Biochemist: A cysteine sits in this site, on a helix that follows a glycine-rich loop, with arginines close by. The target is a putative redox-active protein of the C_GCAxxG_C_C family, from an unclassified Butyrivibrio, and the chain modelled may be only one domain of it.
The target sequence is: MNEMEKIARENHRNGNNCSASLAMAFAEKLGVTPEKAKKSVPAPRSIDGKCGGYLSVVAMFEKLGMDKVGEYEKMFLEKNGSLYCKELIASRAGTGRTCNDIVGEAAAMLDELMKNS
The binder is a 74-residue minibinder, and as the starting reference it reads: SLKEAYEFVKSTIQNIKRTLTKGIDEMEEEVNKSGSEKLEKKVREAKAILDLISYYLDDIKNPADEIYDEYYSQ

Here is the predicted structure of the unmutated complex.
Amino acid sequence: MNEMEKIARENHRNGNNCSASLAMAFAEKLGVTPEKAKKSVPAPRSIDGKCGGYLSVVAMFEKLGMDKVGEYEKMFLEKNGSLYCKELIASRAGTGRTCNDIVGEAAAMLDELMKNS
Amino acid sequence: SLKEAYEFVKSTIQNIKRTLTKGIDEMEEEVNKSGSEKLEKKVREAKAILDLISYYLDDIKNPADEIYDEYYSQ
């Protein structure tokens, strides 16, 4: 399992929301403390009801000046089928995928895209 | 103070998520030892409900954040 995925999943298991869990995992790469990182990303559903795992990664690409949002959105949609938190949760019973899974996989996607830039 | 109440809401939400997650994970561990497919399905159901609970806890936290930020921006 990718190291950033492990960290993000653990943050989420410790009760942090999906946005904060990802931001905290990447705080060192952003050059900030975990507490500052989690405050610097959009809260879950704060933009059009979208998943916090999507919103935080988009915000982090913007902070890093990386033109990867379009590529990330495509990967997220292929994996999860929706950008919207309500739809993702509604699909849970049929897929077995949890919000922890979405957070962990988003961390792995972000880490991979940062290395391939 | 509003700050103290806000911090209590934040910590309470985080603790609810953390303790429920830990408890369900521990139940899952024991269920997996049993090998019962029926009980494994119920663990998956509990995890799905925990995600739904977390969704609604975020519905409390987001406006609490907005109240705090607006109050101290005046």
Where do the two chains meet?

Structural biologist: The cysteine is the target's Cys99. In the starting model, Asp51 on the binder's second helix rests against it and hydrogen-bonds to its backbone, while forming a salt bridge with the target's Arg92. Further along that helix, binder Tyr55 covers target Arg45, Cys85, Lys86 and Ile89, and binder Asp59 pairs with Arg45. The binder's first helix lies along target residues 13 to 15, using Gln14, Lys17, Arg18 and Thr21. All of this, structures and binding outcomes alike, is computed from predicted interfaces; nothing has been measured.

Biochemist: Take the first helix, then. Binder Thr19 has no lasting contact with the target. What does threonine 19 to isoleucine do?

Structural biologist: It leaves predicted binding about level, so the reference stays as it is. Ile19 doesn't reach the target either. A larger, greasier side chain that meets nothing across the interface would be expected to change little.

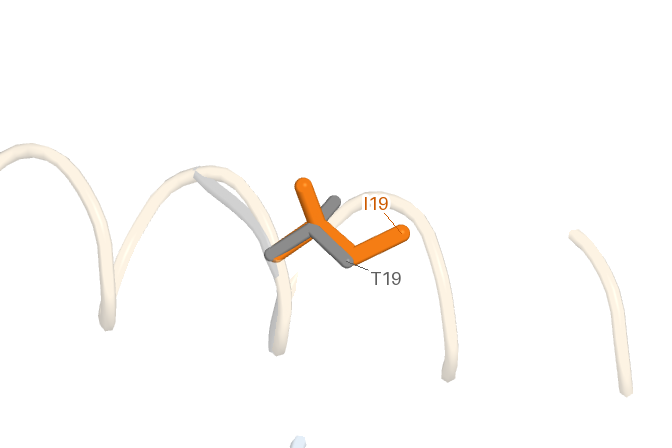
Threonine 19 to isoleucine on the binder, with the old side chain in gray and the new one in orange; no target residue, which would be blue, is close enough to be drawn. Dashes in these pictures mark polar contacts in a single prediction; the text counts only contacts that most of the models share.

Biochemist: Next, a pair. Lysine 17 to asparagine changes a residue that lies against target Gly15, and aspartate 59 to histidine changes the partner of target Arg45.

Structural biologist: This variant is predicted to destabilize the complex strongly, and the reference is kept. Asn17 still touches Gly15, but His59 only grazes Arg45. The neighbouring binder Asp58 picks up a salt bridge with that arginine, yet Tyr55 loses its backbone hydrogen bond to Arg45 and its contact with Lys86, and Asp51 moves off Thr98. Losing the negative charge at 59 probably hurts, though the two mutations can't be separated here.

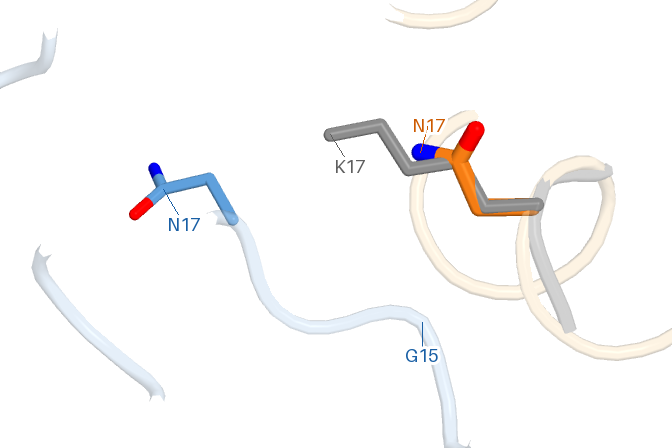
Lysine 17 to asparagine on the binder, with target Gly15 and Asn17.

Biochemist: Binder Arg18 sits against target Asn14, and binder Asp25 lies near target Arg13 without really engaging it. What follows from arginine 18 to leucine with aspartate 25 to alanine?

Structural biologist: A much poorer predicted binder, so neither mutation is carried forward. Leu18 stays against Asn14, while Ala25 has no steady contact. Around them, Gln14 shifts its hydrogen bond from the backbone of Asn14 to that of Gly15, Lys17 leaves Gly15, and Asp51 leaves Cys99. Binder Arg44 gains a hydrogen bond to the backbone of Gly94, which doesn't make up for the rest. Two charged side chains have become nonpolar beside a polar stretch of target, a likely problem, but the blame can't be divided.

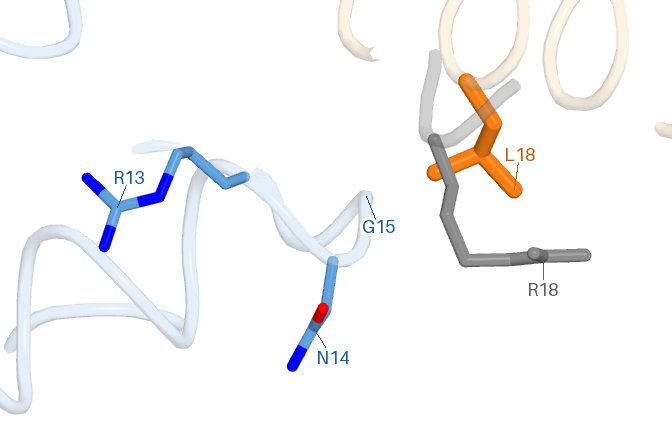
Arginine 18 to leucine on the binder, with target Arg13, Asn14 and Gly15.

Biochemist: Now the middle of the second helix: aspartate 51 to leucine, which removes the partner of Arg92, together with tyrosine 55 to phenylalanine, which removes only a hydroxyl.

Structural biologist: The pair is predicted to destabilize the complex severely, and the reference is unchanged. The model settles on no reliable arrangement, so the new contacts can't be read. Leucine cannot form a salt bridge with Arg92, which may be a large part of it. The share due to Phe55 is unknown, since the hydrogen bond from Tyr55 to Arg45 runs through the binder's backbone rather than the hydroxyl.

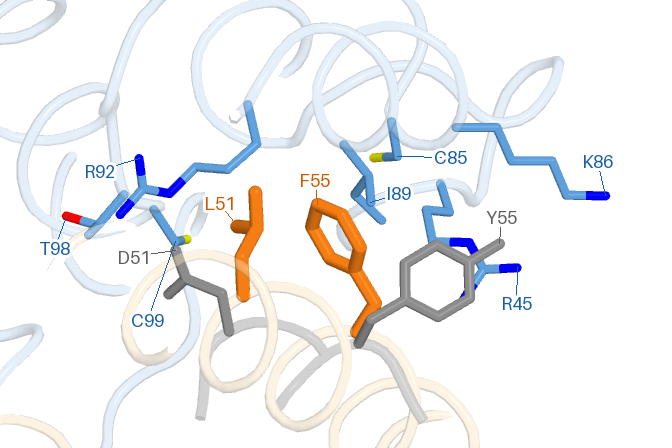
Tyrosine 55 to phenylalanine and aspartate 51 to leucine on the binder, with target Arg45, Cys85, Lys86, Ile89, Arg92, Thr98 and Cys99.

Biochemist: Suppose Asp51 is left alone, and tyrosine 55 to phenylalanine is paired with lysine 17 to leucine instead.

Structural biologist: Predicted binding is again far weaker, and the reference holds. Once more there is no dependable pose to inspect, so the contacts give no explanation. Either mutation, or both, could be responsible.

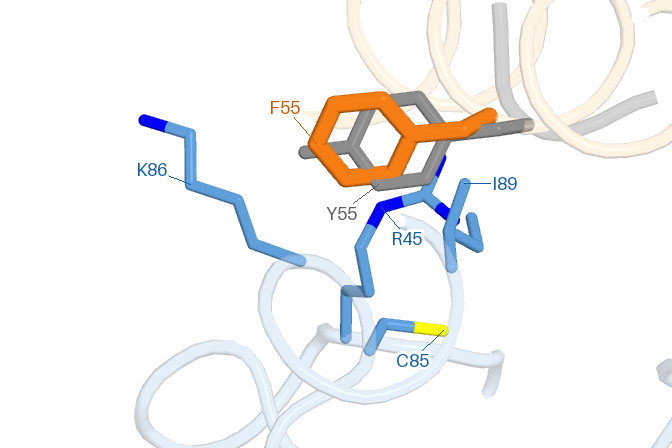
Tyrosine 55 to phenylalanine on the binder, with target Arg45, Cys85, Lys86 and Ile89.

Biochemist: Back to the end of the first helix. Lysine 22 to histidine alters a residue with no steady contact, and aspartate 25 to glutamate keeps the charge near Arg13 but lengthens the side chain.

Structural biologist: This variant is a better predicted binder, and it becomes the reference. Glu25 now rests against target Arg13 and forms a salt bridge with it; the extra length plausibly lets the acid reach. His22 still touches nothing. On the second helix, Arg44 gains contact with Gly94 and a hydrogen bond to its backbone, and Lys47 gains one to the backbone of Gly96, while Asp51 loses its packing against Cys99. Glu25 has the clearer link to the gain, but the two mutations came together.

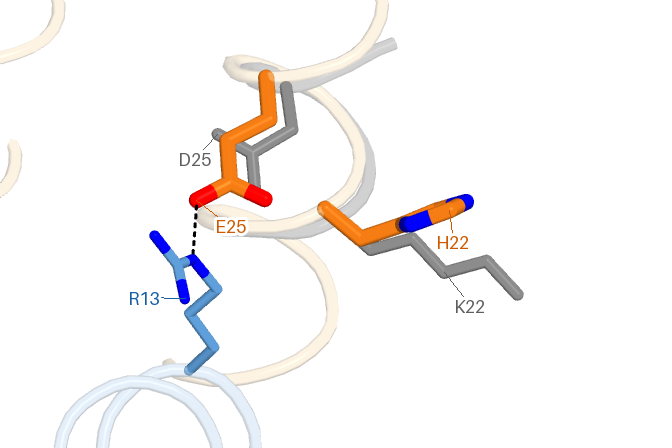
Aspartate 25 to glutamate and lysine 22 to histidine on the binder, with target Arg13.

Biochemist: With His22 and Glu25 in place, what does lysine 17 to leucine do by itself?

Structural biologist: It is predicted to destabilize the complex strongly, so Lys17 stays. Leu17 keeps the contact with target Gly15, and Asp51 even returns to Cys99. The visible losses are farther off, where Arg44 gives up its hydrogen bond to Gly94 and its packing on Gly94 and Gly96. Swapping a charged side chain for a greasy one in this polar area may be unfavourable, but the local contacts don't account for so large a drop.

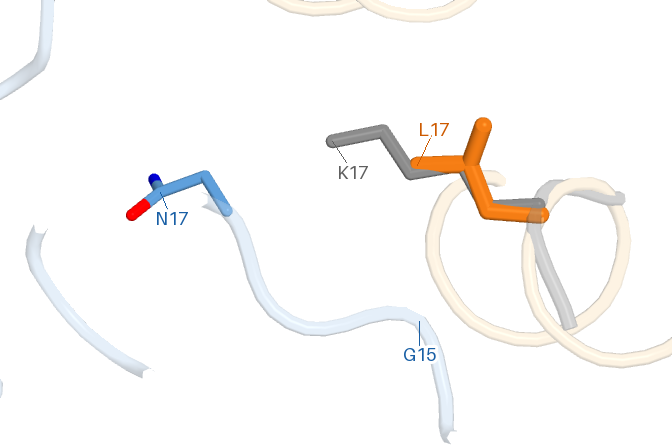
Lysine 17 to leucine on the binder, with target Gly15 and Asn17.

Biochemist: And arginine 18 to tyrosine, also alone? That trades a positive charge for an aromatic ring beside target Asn14.

Structural biologist: The result is a poorer predicted binder, though not drastically so, and the reference keeps Arg18. Tyr18 still lies against Asn14, and no other contact is reported to change. The loss of charge may matter, but the contacts themselves don't explain the result.

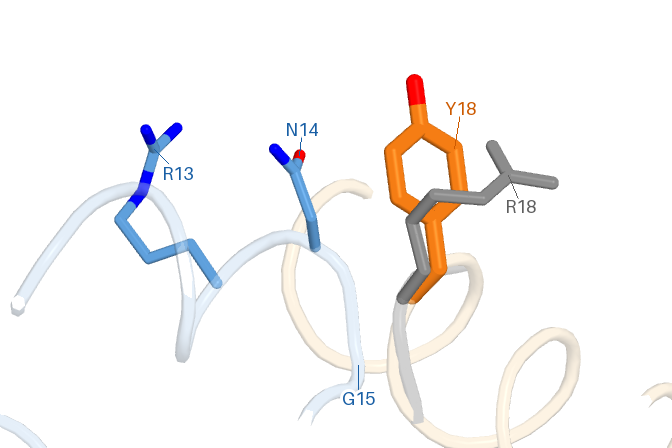
Arginine 18 to tyrosine on the binder, with target Arg13, Asn14 and Gly15.

Biochemist: Binder Lys47 hydrogen-bonds to the backbone of target Gly96 and rests against Thr98. Does lysine 47 to glutamine, still polar but shorter and uncharged, hold that loop?

Structural biologist: No; predicted binding falls a long way, and the reference is retained. Gln47 merely brushes Arg92 and Thr98, and the hydrogen bond to Gly96 is gone. Arg44 also lets go of Gly94 and Gly96, although Asp51 regains Cys99. The shorter side chain probably can't span the same distance.

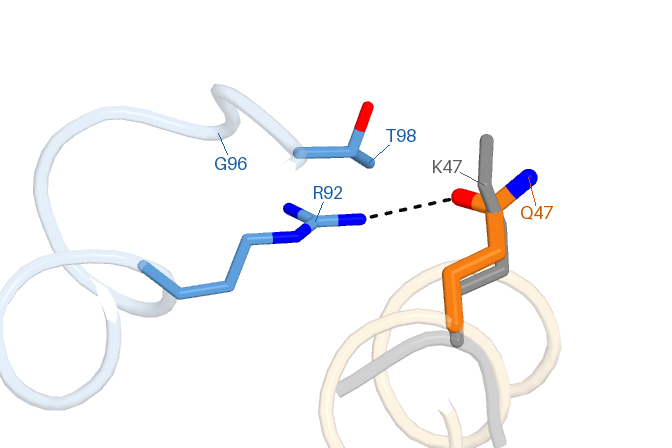
Lysine 47 to glutamine on the binder, with target Arg92, Gly96 and Thr98.

Biochemist: One turn from Asp51 is binder Ala48, a small residue against target Ala93. What about alanine 48 to tyrosine?

Structural biologist: That mutation is predicted to stabilize the complex, and it joins the reference. Tyr48 keeps Ala93 and adds Ile89, while Asp51 packs against Cys99 again. A broad aromatic side chain suits two nonpolar neighbours, which is a reasonable explanation for the gain.

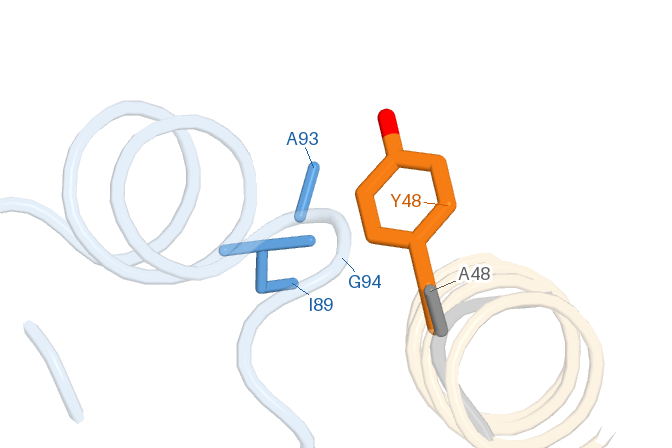
Alanine 48 to tyrosine on the binder, with target Ile89, Ala93 and Gly94.

Biochemist: Now both ends of the interface at once: glutamate 25 to serine, facing Arg13, and aspartate 59 to isoleucine, facing Arg45.

Structural biologist: The double variant is a far poorer predicted binder, so both acids remain in the reference. Ser25 has no steady contact, and Ile59 just skims Arg45. Asp58 again takes up a salt bridge with Arg45, but Tyr55 loses its backbone hydrogen bond there, and Asn62 loses its hydrogen bond to the backbone of Pro44. Two arginines have lost their usual acidic partners, a likely cause, though the cost of each can't be told.

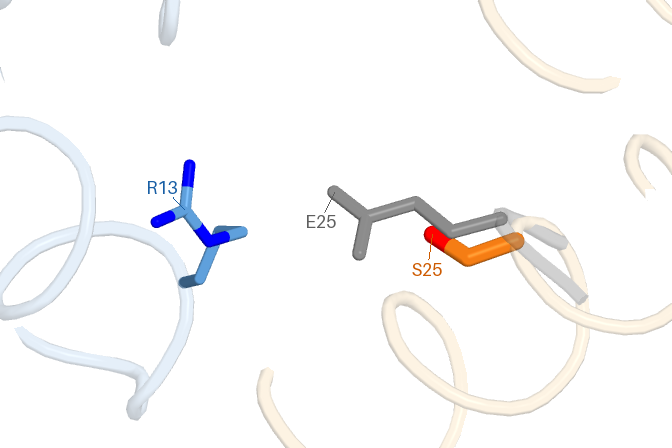
Glutamate 25 to serine on the binder, with target Arg13.

Biochemist: Arginine 18 to glutamine and tyrosine 55 to lysine come next. The second puts a positive charge where an aromatic ring covered Arg45 and Lys86.

Structural biologist: This pair is predicted to destabilize the complex severely, and the reference doesn't move. The model offers no pose worth trusting. Lysine beside two positively charged target residues would be expected to meet repulsion, but Gln18 changed too and may contribute.

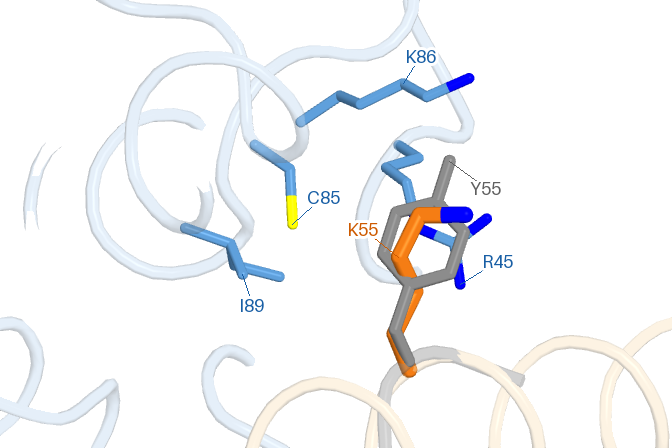
Tyrosine 55 to lysine on the binder, laid onto the earlier design's pose, with target Arg45, Cys85, Lys86 and Ile89.

Biochemist: Then glutamine 14 to valine, at the residue that hydrogen-bonds to the backbone of target Asn14, along with aspartate 51 to histidine.

Structural biologist: Predicted binding is much weaker, and the reference is kept. No arrangement is reliable enough to read. Valine's side chain can't hydrogen-bond, and histidine lacks the negative charge that pairs with Arg92. Either loss could be serious, and nothing here separates them.

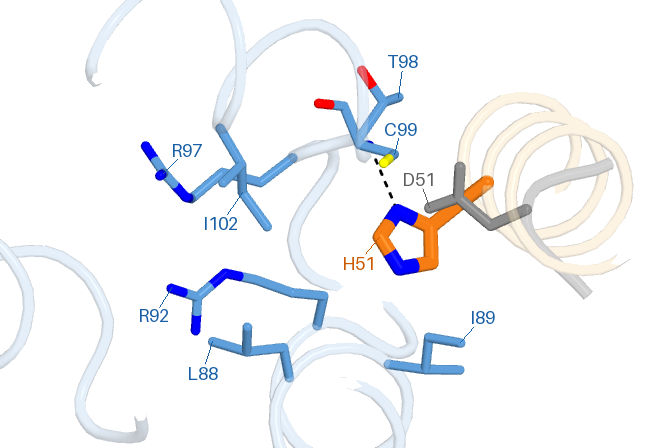
Aspartate 51 to histidine on the binder, with target Leu88, Ile89, Arg92, Arg97, Thr98, Cys99 and Ile102.

Biochemist: Leucine at 51 comes up again, this time with a change at Arg44, which touches Gly94, Thr95 and Gly96 of the target's loop. The mutations are arginine 44 to tyrosine and aspartate 51 to leucine.

Structural biologist: It is a much poorer predicted binder, and the reference stands. Here the contacts are readable. Tyr44 covers the same three loop residues but loses the hydrogen bond to Gly94. Leu51 packs against Ile89, Arg92 and Cys99, yet has neither the salt bridge nor the hydrogen bond to Cys99. So packing remains while polar contacts vanish, which probably explains much of the fall, without showing which position costs more.

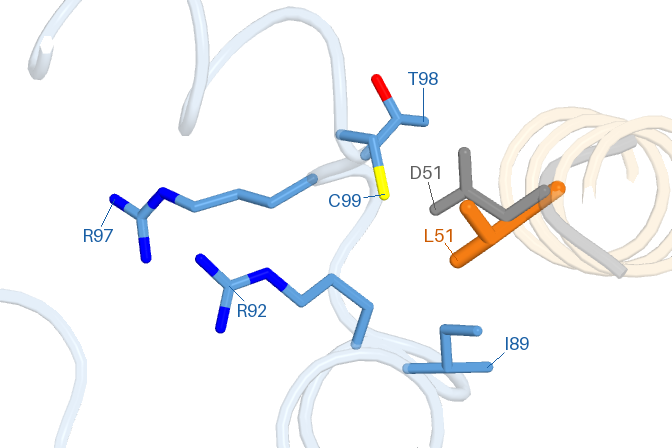
Aspartate 51 to leucine on the binder, with target Ile89, Arg92, Arg97, Thr98 and Cys99.

Biochemist: What if position 44 turns acidic? Arginine 44 to aspartate is combined with aspartate 58 to asparagine, at a residue that only skirts Asn17, Pro44 and Arg45 of the target.

Structural biologist: The combination is predicted to destabilize the complex, less severely than the previous pair, and the reference is unchanged. Asp44 still meets Gly94 and Gly96 but loses Thr95 and the hydrogen bond to Gly94. Asn58 sits much as Asp58 did, while Asn62 loses its hydrogen bond to Pro44. The shorter side chain at 44 may reach the loop less well, though Asn58 can't be excluded.

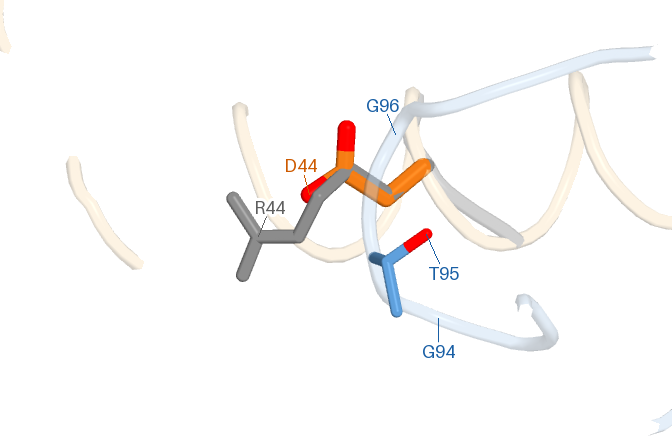
Arginine 44 to aspartate on the binder, with target Gly94, Thr95 and Gly96.

Biochemist: Threonine 21 to valine, against target Arg13, is paired with tyrosine 48 to lysine, against Ile89 and Ala93.

Structural biologist: This variant binds far less well by prediction, so Thr21 and Tyr48 stay. Val21 remains against Arg13. Lys48 keeps Ala93 but loses Ile89. A charged side chain is a poor match for that nonpolar patch, a plausible cause, although Val21 may also play a part.

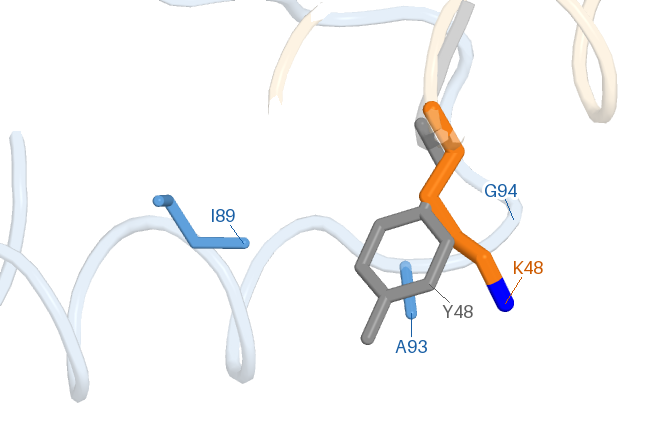
Tyrosine 48 to lysine on the binder, with target Ile89, Ala93 and Gly94.

Biochemist: Near the far end of the second helix, Lys61 and Pro63 have no steady contact. What do lysine 61 to glutamate and proline 63 to alanine do?

Structural biologist: Together they make a better predicted binder, which becomes the reference. Glu61 forms a hydrogen bond with target Asn17, while Ala63 still touches nothing. The new polar contact is the likelier source of the gain, but an effect of Ala63 within the binder can't be ruled out.

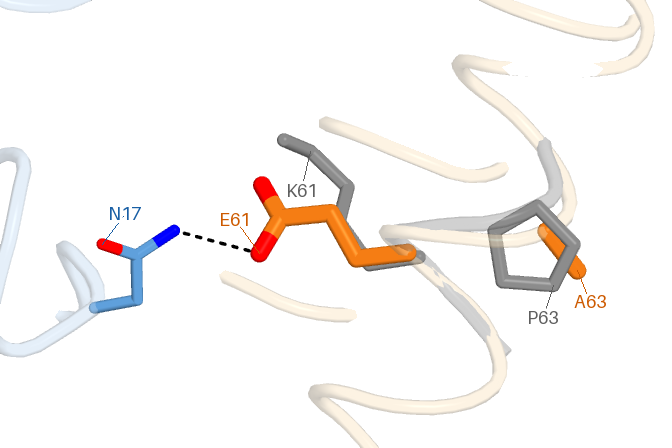
Lysine 61 to glutamate and proline 63 to alanine on the binder, with target Asn17.

Biochemist: And tyrosine 48 to histidine, a smaller aromatic ring on the same patch?

Structural biologist: Predicted binding is essentially unchanged, so the reference keeps Tyr48. His48 still rests against Ile89 and Ala93, although Arg44 loses its packing on Gly94 and Thr95. Keeping an aromatic ring on the patch may be why little is lost.

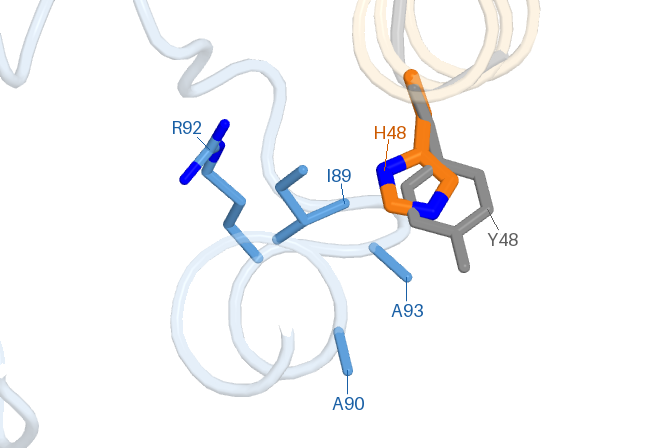
Tyrosine 48 to histidine on the binder, with target Ile89, Ala90, Arg92 and Ala93.

Biochemist: Which design stands at the end, and how does it differ from the start?

Structural biologist: The best is the reference carrying His22, Glu25, Tyr48, Glu61 and Ala63, predicted to bind far better than the starting design.
Its sequence is: SLKEAYEFVKSTIQNIKRTLTHGIEEMEEEVNKSGSEKLEKKVREAKYILDLISYYLDDIENAADEIYDEYYSQ

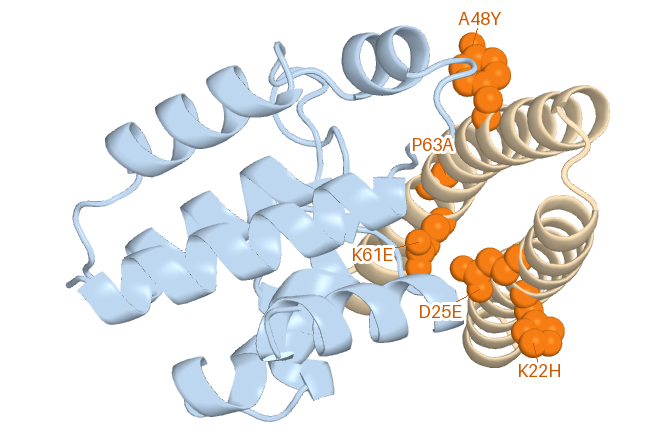
The whole final complex, with the target in pale blue, the binder in pale orange, and the side chains that differ from the start as orange spheres.

Biochemist: What, then, does this target want from a binder?

Structural biologist: The predictions favor acids facing its arginines: Asp51 for Arg92, Asp59 for Arg45, and Glu25, long enough to reach Arg13. Every variant that removes one of these acids is predicted to be much worse, but always alongside a second mutation, so their individual worth is uncertain. For the glycine-rich loop, they favor long, basic side chains. Lys47 has the firmer support, because glutamine fails there on its own; Arg44 was only changed in pairs.

Biochemist: And the rest of the surface?

Structural biologist: Position 48 favors an aromatic side chain over Ile89 and Ala93: tyrosine beats alanine, and histidine roughly matches tyrosine. At 55 the predictions favor keeping tyrosine, though phenylalanine and lysine were never tried there alone. On the first helix, they favor Lys17 over leucine and Arg18 over tyrosine, both tested singly, even if the contacts don't fully say why. Gln14 and Glu61 appear useful for their hydrogen bonds to Asn14 and Asn17, again with evidence only from pairs. What to avoid is greasy side chains in place of the charged residues, and positive charge at 48 or 55. Filling a position that never meets the target, as at 19, is expected to bring little.